Q: A phenylalanine sits on a target loop, beside strands rich in nonpolar side chains. What protein is this, and what is meant to bind it?

A: It is a bacterial VRR-NUC domain-containing protein, and the binder is a nanobody. All structures and binding effects here are computed, so they may be mistaken.

Q: I have the target sequence as: MLEKDIEQYLVKRCKALGWLCPKFTSPGRRSVPDRIVIMPDARIAFVELKRGTIKASKAQAYEHDKLRKLGHLVFVIGSCQGVDRFIGEMS

And the starting nanobody as: QVQLQESGGGLVQAGGSLRLSCAASGSNVSNGLMGWYRQAPGKQREFVAISLGGHTVDAGSVKGRFTISRDNAKNTVYLQMNSLEPEDTAVYYCNVQFRRKNYWGQGTQVTVSA

This is the structural model for those sequences.
């Protein structure tokens, strides 16, 4: 399953729930999470998409740690099942 | 605790501009996620824009017309609203997410007349 397929599934599931799922990446910054999910009451979570067993790179892990230290939720999702778990946790 | 004070709302004719400000007090929230939401009468509160760490995201409905910015030294976030339309009429709320807590301002009314 390609990373793009998992990303499309996330976007589709968010749309069905009325959650926004815009891209978060900036041309001048790499290794930031791929998407920010915006939910009711301004709840937000950052989502990094990776194929199956692929782990976040060292640069990605560093950026994720910075966000977590600031108090933000960061998820690394590698499957459509992982998307469903994320949605369940945020619901 | 963080207190948020919005300002800059008011009445403006269509095509006009307004700049909203939201000053935070009680804690330095420069590392937090700062954003703007709006609520028109009878509608759900709607995402407008957010800023975190030099990155910004805005709603498609305001794309190209509204710009979020922040001045961390003043603990303040701004929303520059250009090319205003009657459909932009709403109460605009400042939101700060800091240490996993959401803080909201009391809102500022923006009214766009035809």

Numbering each chain sequentially, how do they meet?

A: That phenylalanine, target F24, lies against H55 and V57 of the binder's CDR2. Binder L33, F47, I50 and L52 cover the target's strands, while CDR3 hydrogen-bonds to the backbone of target D41 and A42.

Q: Would L33R/N95W/N102H be a gain or a loss for binding?

A: A large predicted loss, with no reliable pose. In CDR1, L33 rests on target I44 and H72, where a charge may be hard to bury. The CDR3 mutations could also matter: N95 grazes target A42, and N102 bonds to the backbone of target D41.

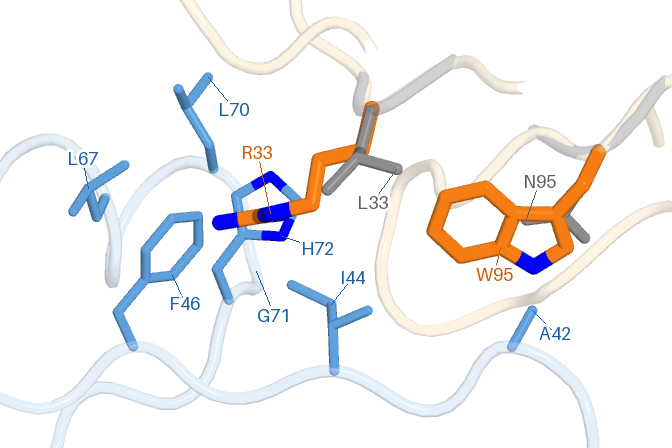
L33R and N95W, overlaid on the earlier pose near target A42, I44 and H72, with old side chains gray, new ones orange and target residues blue. In every panel, a dashed line is a polar contact in that particular model; some don't hold up in repeat predictions, and the text doesn't count them.

Q: Does L33E/R99N/N102R disrupt association with the target?

A: Yes, severely, in the prediction, and the binder finds no dependable placement. The opposite charge now replaces L33, but N102 and R99, which brushes target L70, change too, so blame cannot be assigned.

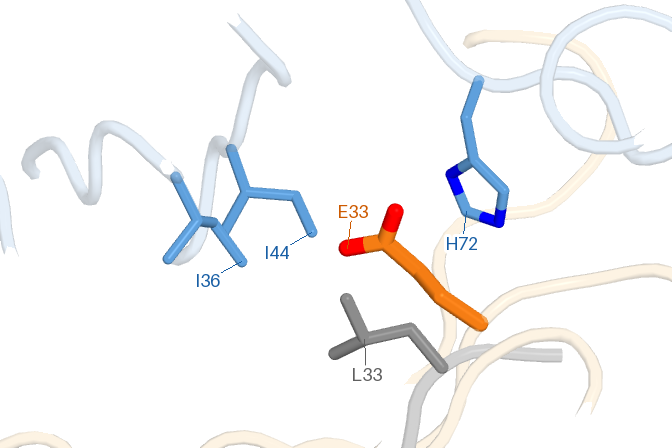
L33E beside target I36, I44 and H72.

Q: Does L52G/Q97R/R99M render the binder less effective?

A: Yes, it is expected to be far less effective, and its pose is uncertain. Glycine removes the CDR2 side chain lying on target F46, while arginine replaces the glutamine bonded to target A42's backbone. Either could be costly.

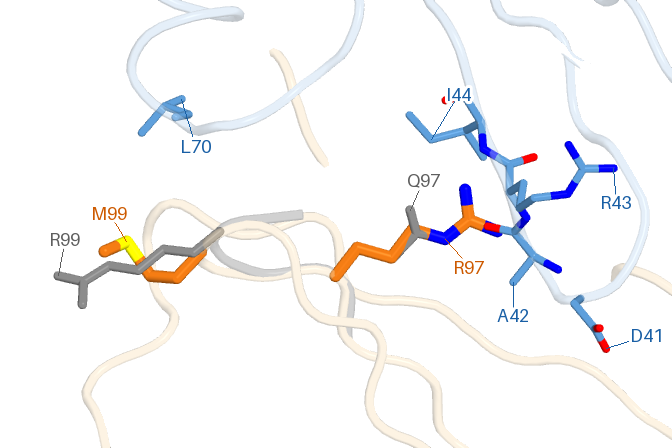
Q97R and R99M, overlaid on the earlier pose near target A42 and L70.

Q: Would L52I/G53A/N95Y be a gain or a loss?

A: A large computed loss, without a trustworthy pose. Isoleucine branches closer to the backbone than leucine and may fit target F46 differently. The other mutations add bulk near target R29 and A42.

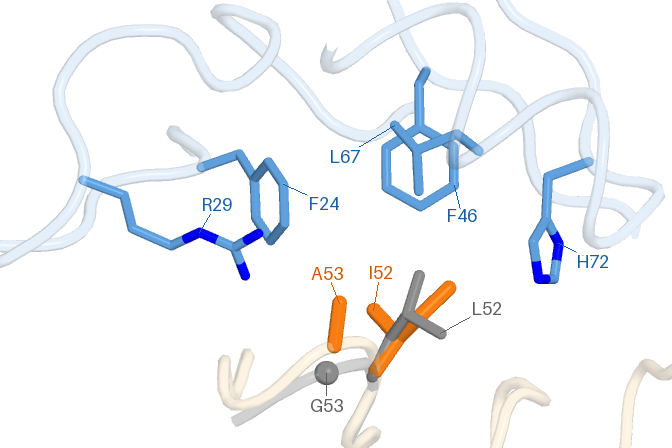
L52I and G53A near target F24, R29 and F46.

Q: Does L33F/I50V/R100K disrupt association?

A: Yes, modelled association is badly disrupted, and no clear pose emerges. Each mutation keeps its chemical class, so shape may matter: a ring replaces L33, I50 shortens over target I36, and lysine replaces the arginine on target G71.

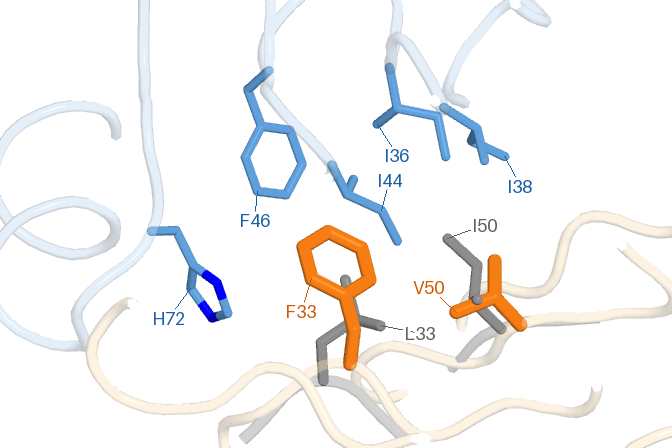
L33F and I50V near target I36, I44 and H72.

Q: Does N31F/V57I/R100G make the binder less effective?

A: Yes, it is predicted to be less effective. Binder N31 originally meets target L70, V57 meets target P22 and F24, and R100 meets target G71. With no settled new pose, the contacts cannot explain the decline.

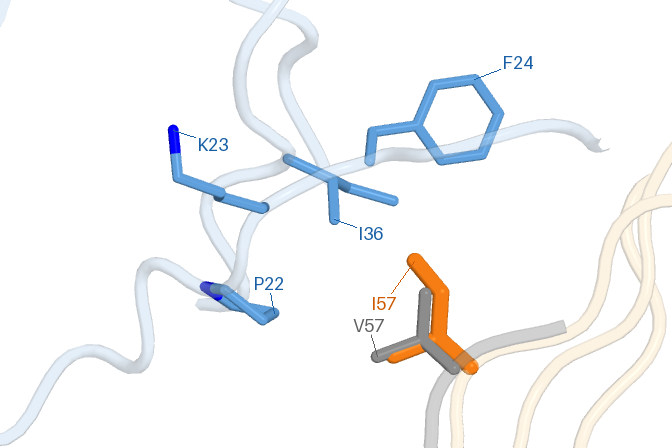
V57I beside target P22 and F24.

Q: Would L33K/I50L/R100N be a gain or a loss?

A: A large expected loss, with the placement unresolved. Lysine brings charge toward target I44, which plausibly hurts, though the reshaped side chain over target I36 and the loss of binder R100 may contribute.

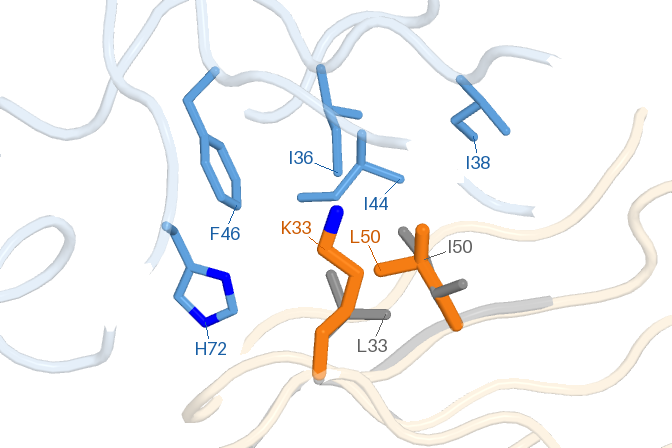
L33K and I50L, overlaid on the earlier pose near target I36, I44 and H72.

Q: Does N31V/I50A/N102L disrupt association?

A: Yes, heavily, according to the prediction, which gives no credible pose. Alanine offers less cover for target I36, and leucine's side chain cannot hydrogen-bond to target D41 as asparagine does. The starting nanobody remains the best design so far.

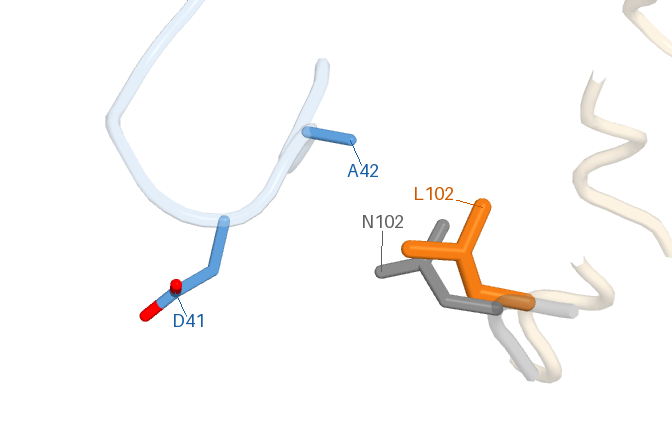
N102L beside target D41 and A42.

Q: Does H55N/F98R/R99Y render the binder less effective?

A: No, it is predicted to be more effective, and becomes the best design so far. Binder H55 lay on target F24, R29 and V32; asparagine meets F24 and S26 and bonds to the backbone of T25. In CDR3, R98 brushes target L70, where F98 had no steady contact. Y99 settles against L70 and forms a backbone-to-backbone hydrogen bond with it, perhaps anchoring a loop that R99 held only loosely.

Elsewhere, binder L52 gains target F24, binder L33 trades target I44 for F46, and binder N102 loses its bond to target D41. No single mutation can take the credit.

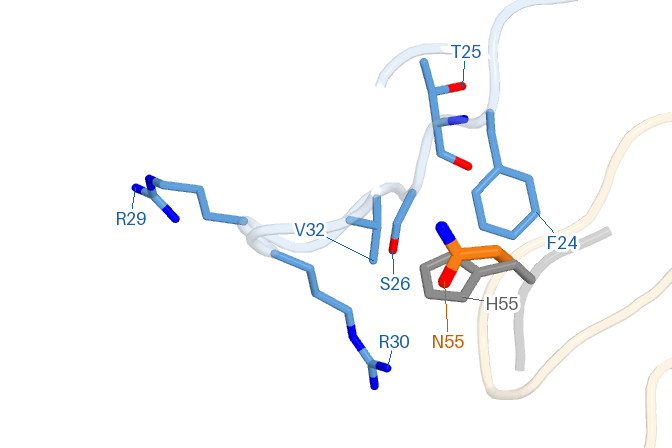
H55N near target F24, T25, S26 and R29.

Q: Would adding G53L be a gain or a loss?

A: A predicted gain, and it is carried forward. In CDR2, glycine had no steady contact, whereas leucine lightly touches target R29, L67 and L70. Binder L33 also shifts back from target F46 to I44. Leucine may shelter a nonpolar edge, though such faint contacts explain the gain only partly.

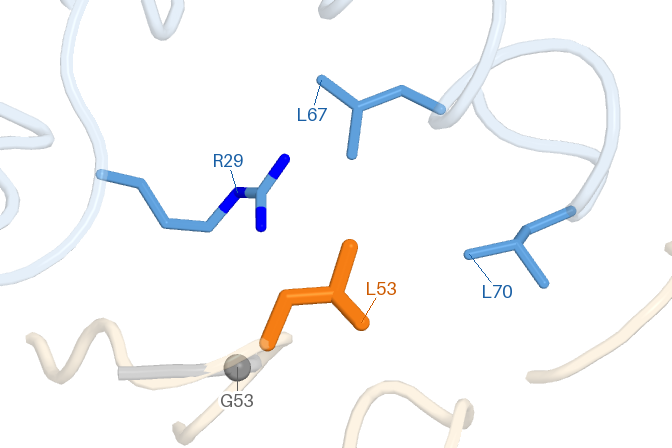
G53L near target R29, L67 and L70.

Q: Does N55Q/R98V/R100F disrupt association?

A: Yes, computed association weakens, so the G53L variant stays ahead. Glutamine keeps the hydrogen bond that N55 now makes to target S26, adds one to target F24's backbone and reaches target R29. Binder L53 gains contacts too, while V98 and F100 keep their predecessors' partners. The contacts do not account for this loss.

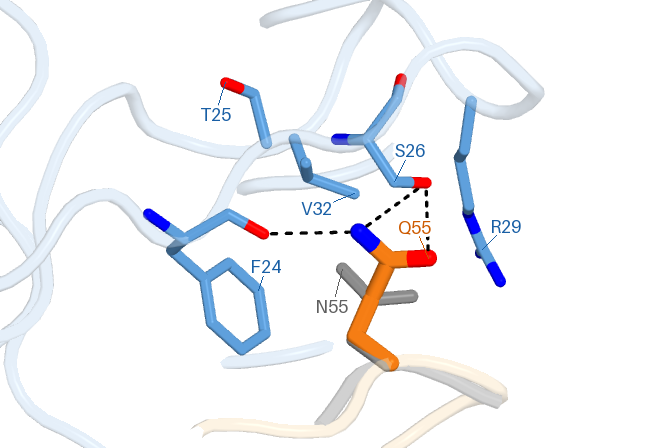
N55Q near target F24, S26 and R29.

Q: Does Q97V/R98N/Y99R make the binder less effective?

A: Yes, far less effective in the prediction. Valine touches target H72 but gives up the bond to target A42. Restoring R99 loses the backbone bond and close fit with target L70, and N98 makes no steady contact. CDR3 probably suffers from losing both anchors.

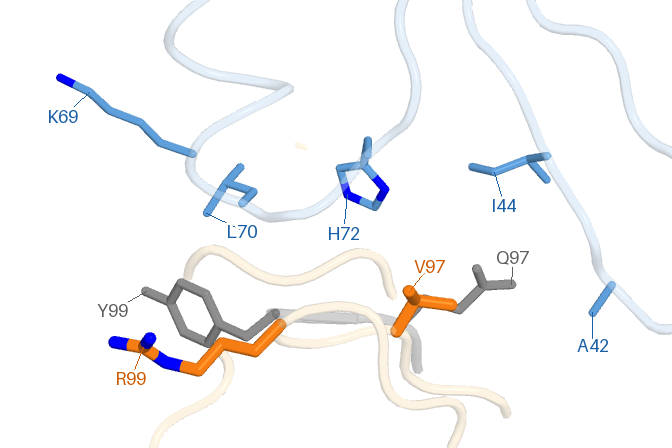
Y99R and Q97V near target A42, L70 and H72.

Q: Would V57Y be a gain or a loss?

A: A large modelled loss. Valine sits against target P22 and F24; tyrosine keeps P22 but exchanges F24 for I36. This lone mutation suggests that a large ring fits poorly here.

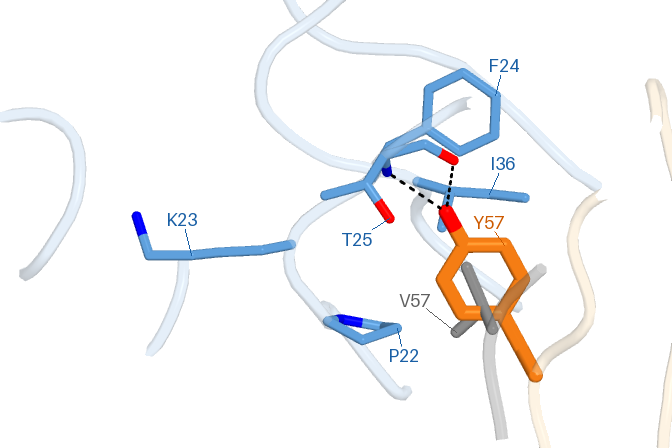
V57Y near target P22, F24 and I36.

Q: Does L52F/N55I/R100G disrupt association?

A: No, association is predicted to improve, making this the best design so far. Where L52 lay mainly on target F46, phenylalanine reaches F24, F46, L67 and H72, apparently filling a largely aromatic hollow. Isoleucine gives up the hydrogen bond to target S26 but lies along F24, T25, S26 and R29. G100 only skims target L70 and G71.

Binder L33, I50 and L53 also pick up target F46, I38 and F24, respectively. Broader nonpolar packing is a likely reason, though the mutations are not separated.

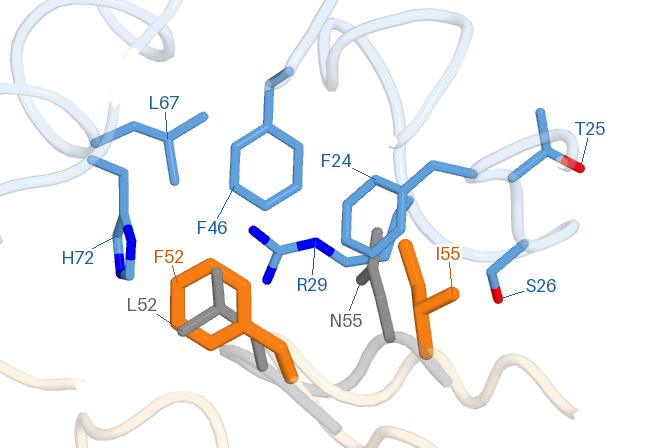
N55I and L52F near target F24, S26, F46 and L67.

Q: Does L33S render that binder less effective?

A: Yes, it is expected to be far less effective, with no reliable pose. L33 now rests on target F46 and H72, and small, polar serine probably leaves that surface uncovered.

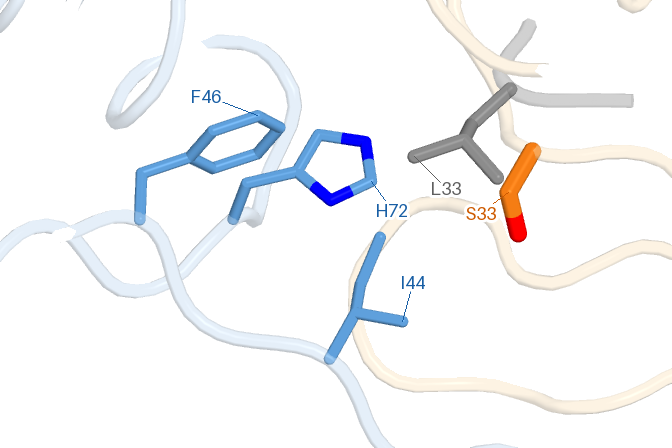
L33S near target I44, F46 and H72.

Q: Would F52Y/I55K/Q97D be a gain or a loss?

A: A large predicted loss, and the placement becomes uncertain. Tyrosine brings a hydroxyl toward the hollow at target F46, lysine puts positive charge near target R29, and aspartate is poorly suited to donate a hydrogen bond to target A42. Any of these could hurt.

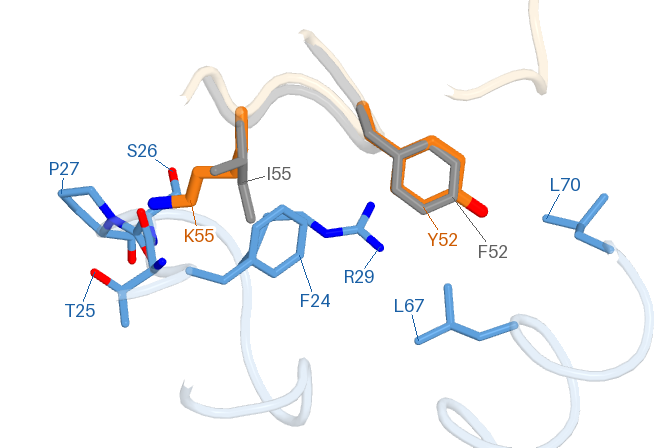
F52Y and I55K, overlaid on the earlier pose near target F24, R29 and L67.

Q: Does I55V/Y99V/G100D disrupt association?

A: Yes, sharply, as modelled. The shorter V55 no longer reaches target R29. V99 keeps the backbone bond to target L70 but loses the packing, while D100 lies on target G71. Binder N31, L33 and I50 lose target L70, F46 and I38, respectively, suggesting that the whole interface loosens.

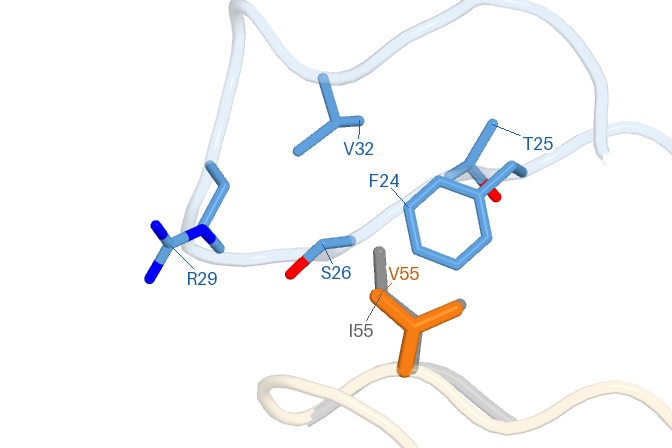
I55V near target F24, S26 and R29.

Q: Does L33F make the binder less effective?

A: Yes, far less effective in the prediction, with no clear pose. Phenylalanine is nonpolar like leucine, but may be too bulky or rigid beside target F46 and H72. Since serine also fares poorly alone, this position seems to need a particular size and shape.

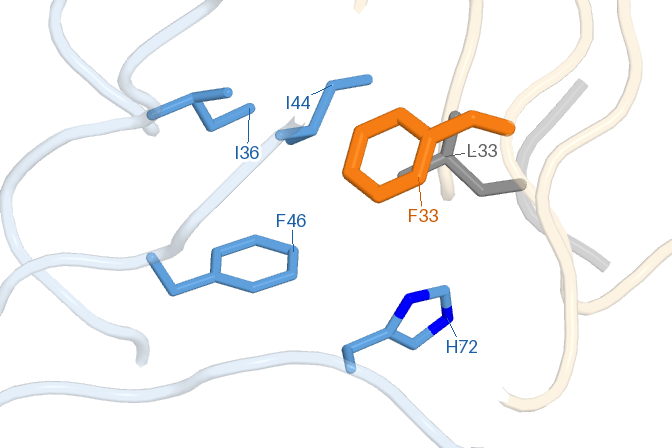
L33F near target I44, F46 and H72.

Q: Which design is best overall?

A: The one carrying L52F/G53L/H55I/F98R/R99Y/R100G relative to the start. It is predicted to bind far better, with a confidently modelled interface.

Its sequence is: QVQLQESGGGLVQAGGSLRLSCAASGSNVSNGLMGWYRQAPGKQREFVAISFLGITVDAGSVKGRFTISRDNAKNTVYLQMNSLEPEDTAVYYCNVQRYGKNYWGQGTQVTVSA

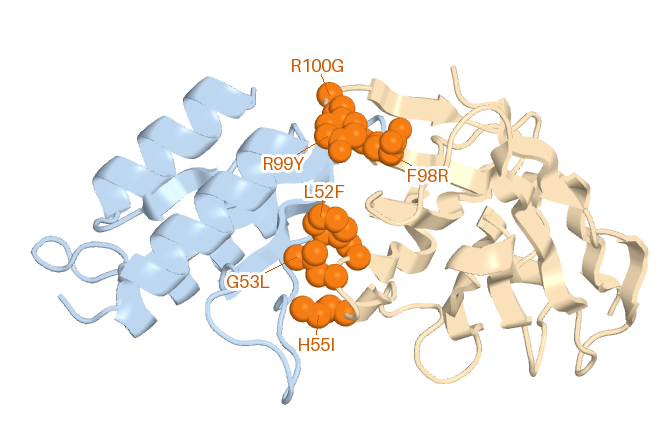
The final complex, with the target pale blue, the binder pale orange and side chains that differ from the start as orange spheres.

Q: What does this target want from a binder?

A: The predictions favor closely fitted nonpolar side chains around target F24, F46, L67 and H72: leucine at binder 33 and 53, phenylalanine at 52 and isoleucine at 55. Compact V57 covers target P22, and F47 and I50 cover target I38. In CDR3, they favor Q97 bonding to target A42's backbone, and Y99 both bonding to and lying against target L70.

The clearest things to avoid are serine or phenylalanine at binder 33 and tyrosine at 57. Charge at binder 33, 55 or 97 also looks unfavorable, although that evidence, like the support for F52, I55 and Y99, comes only from combined mutations.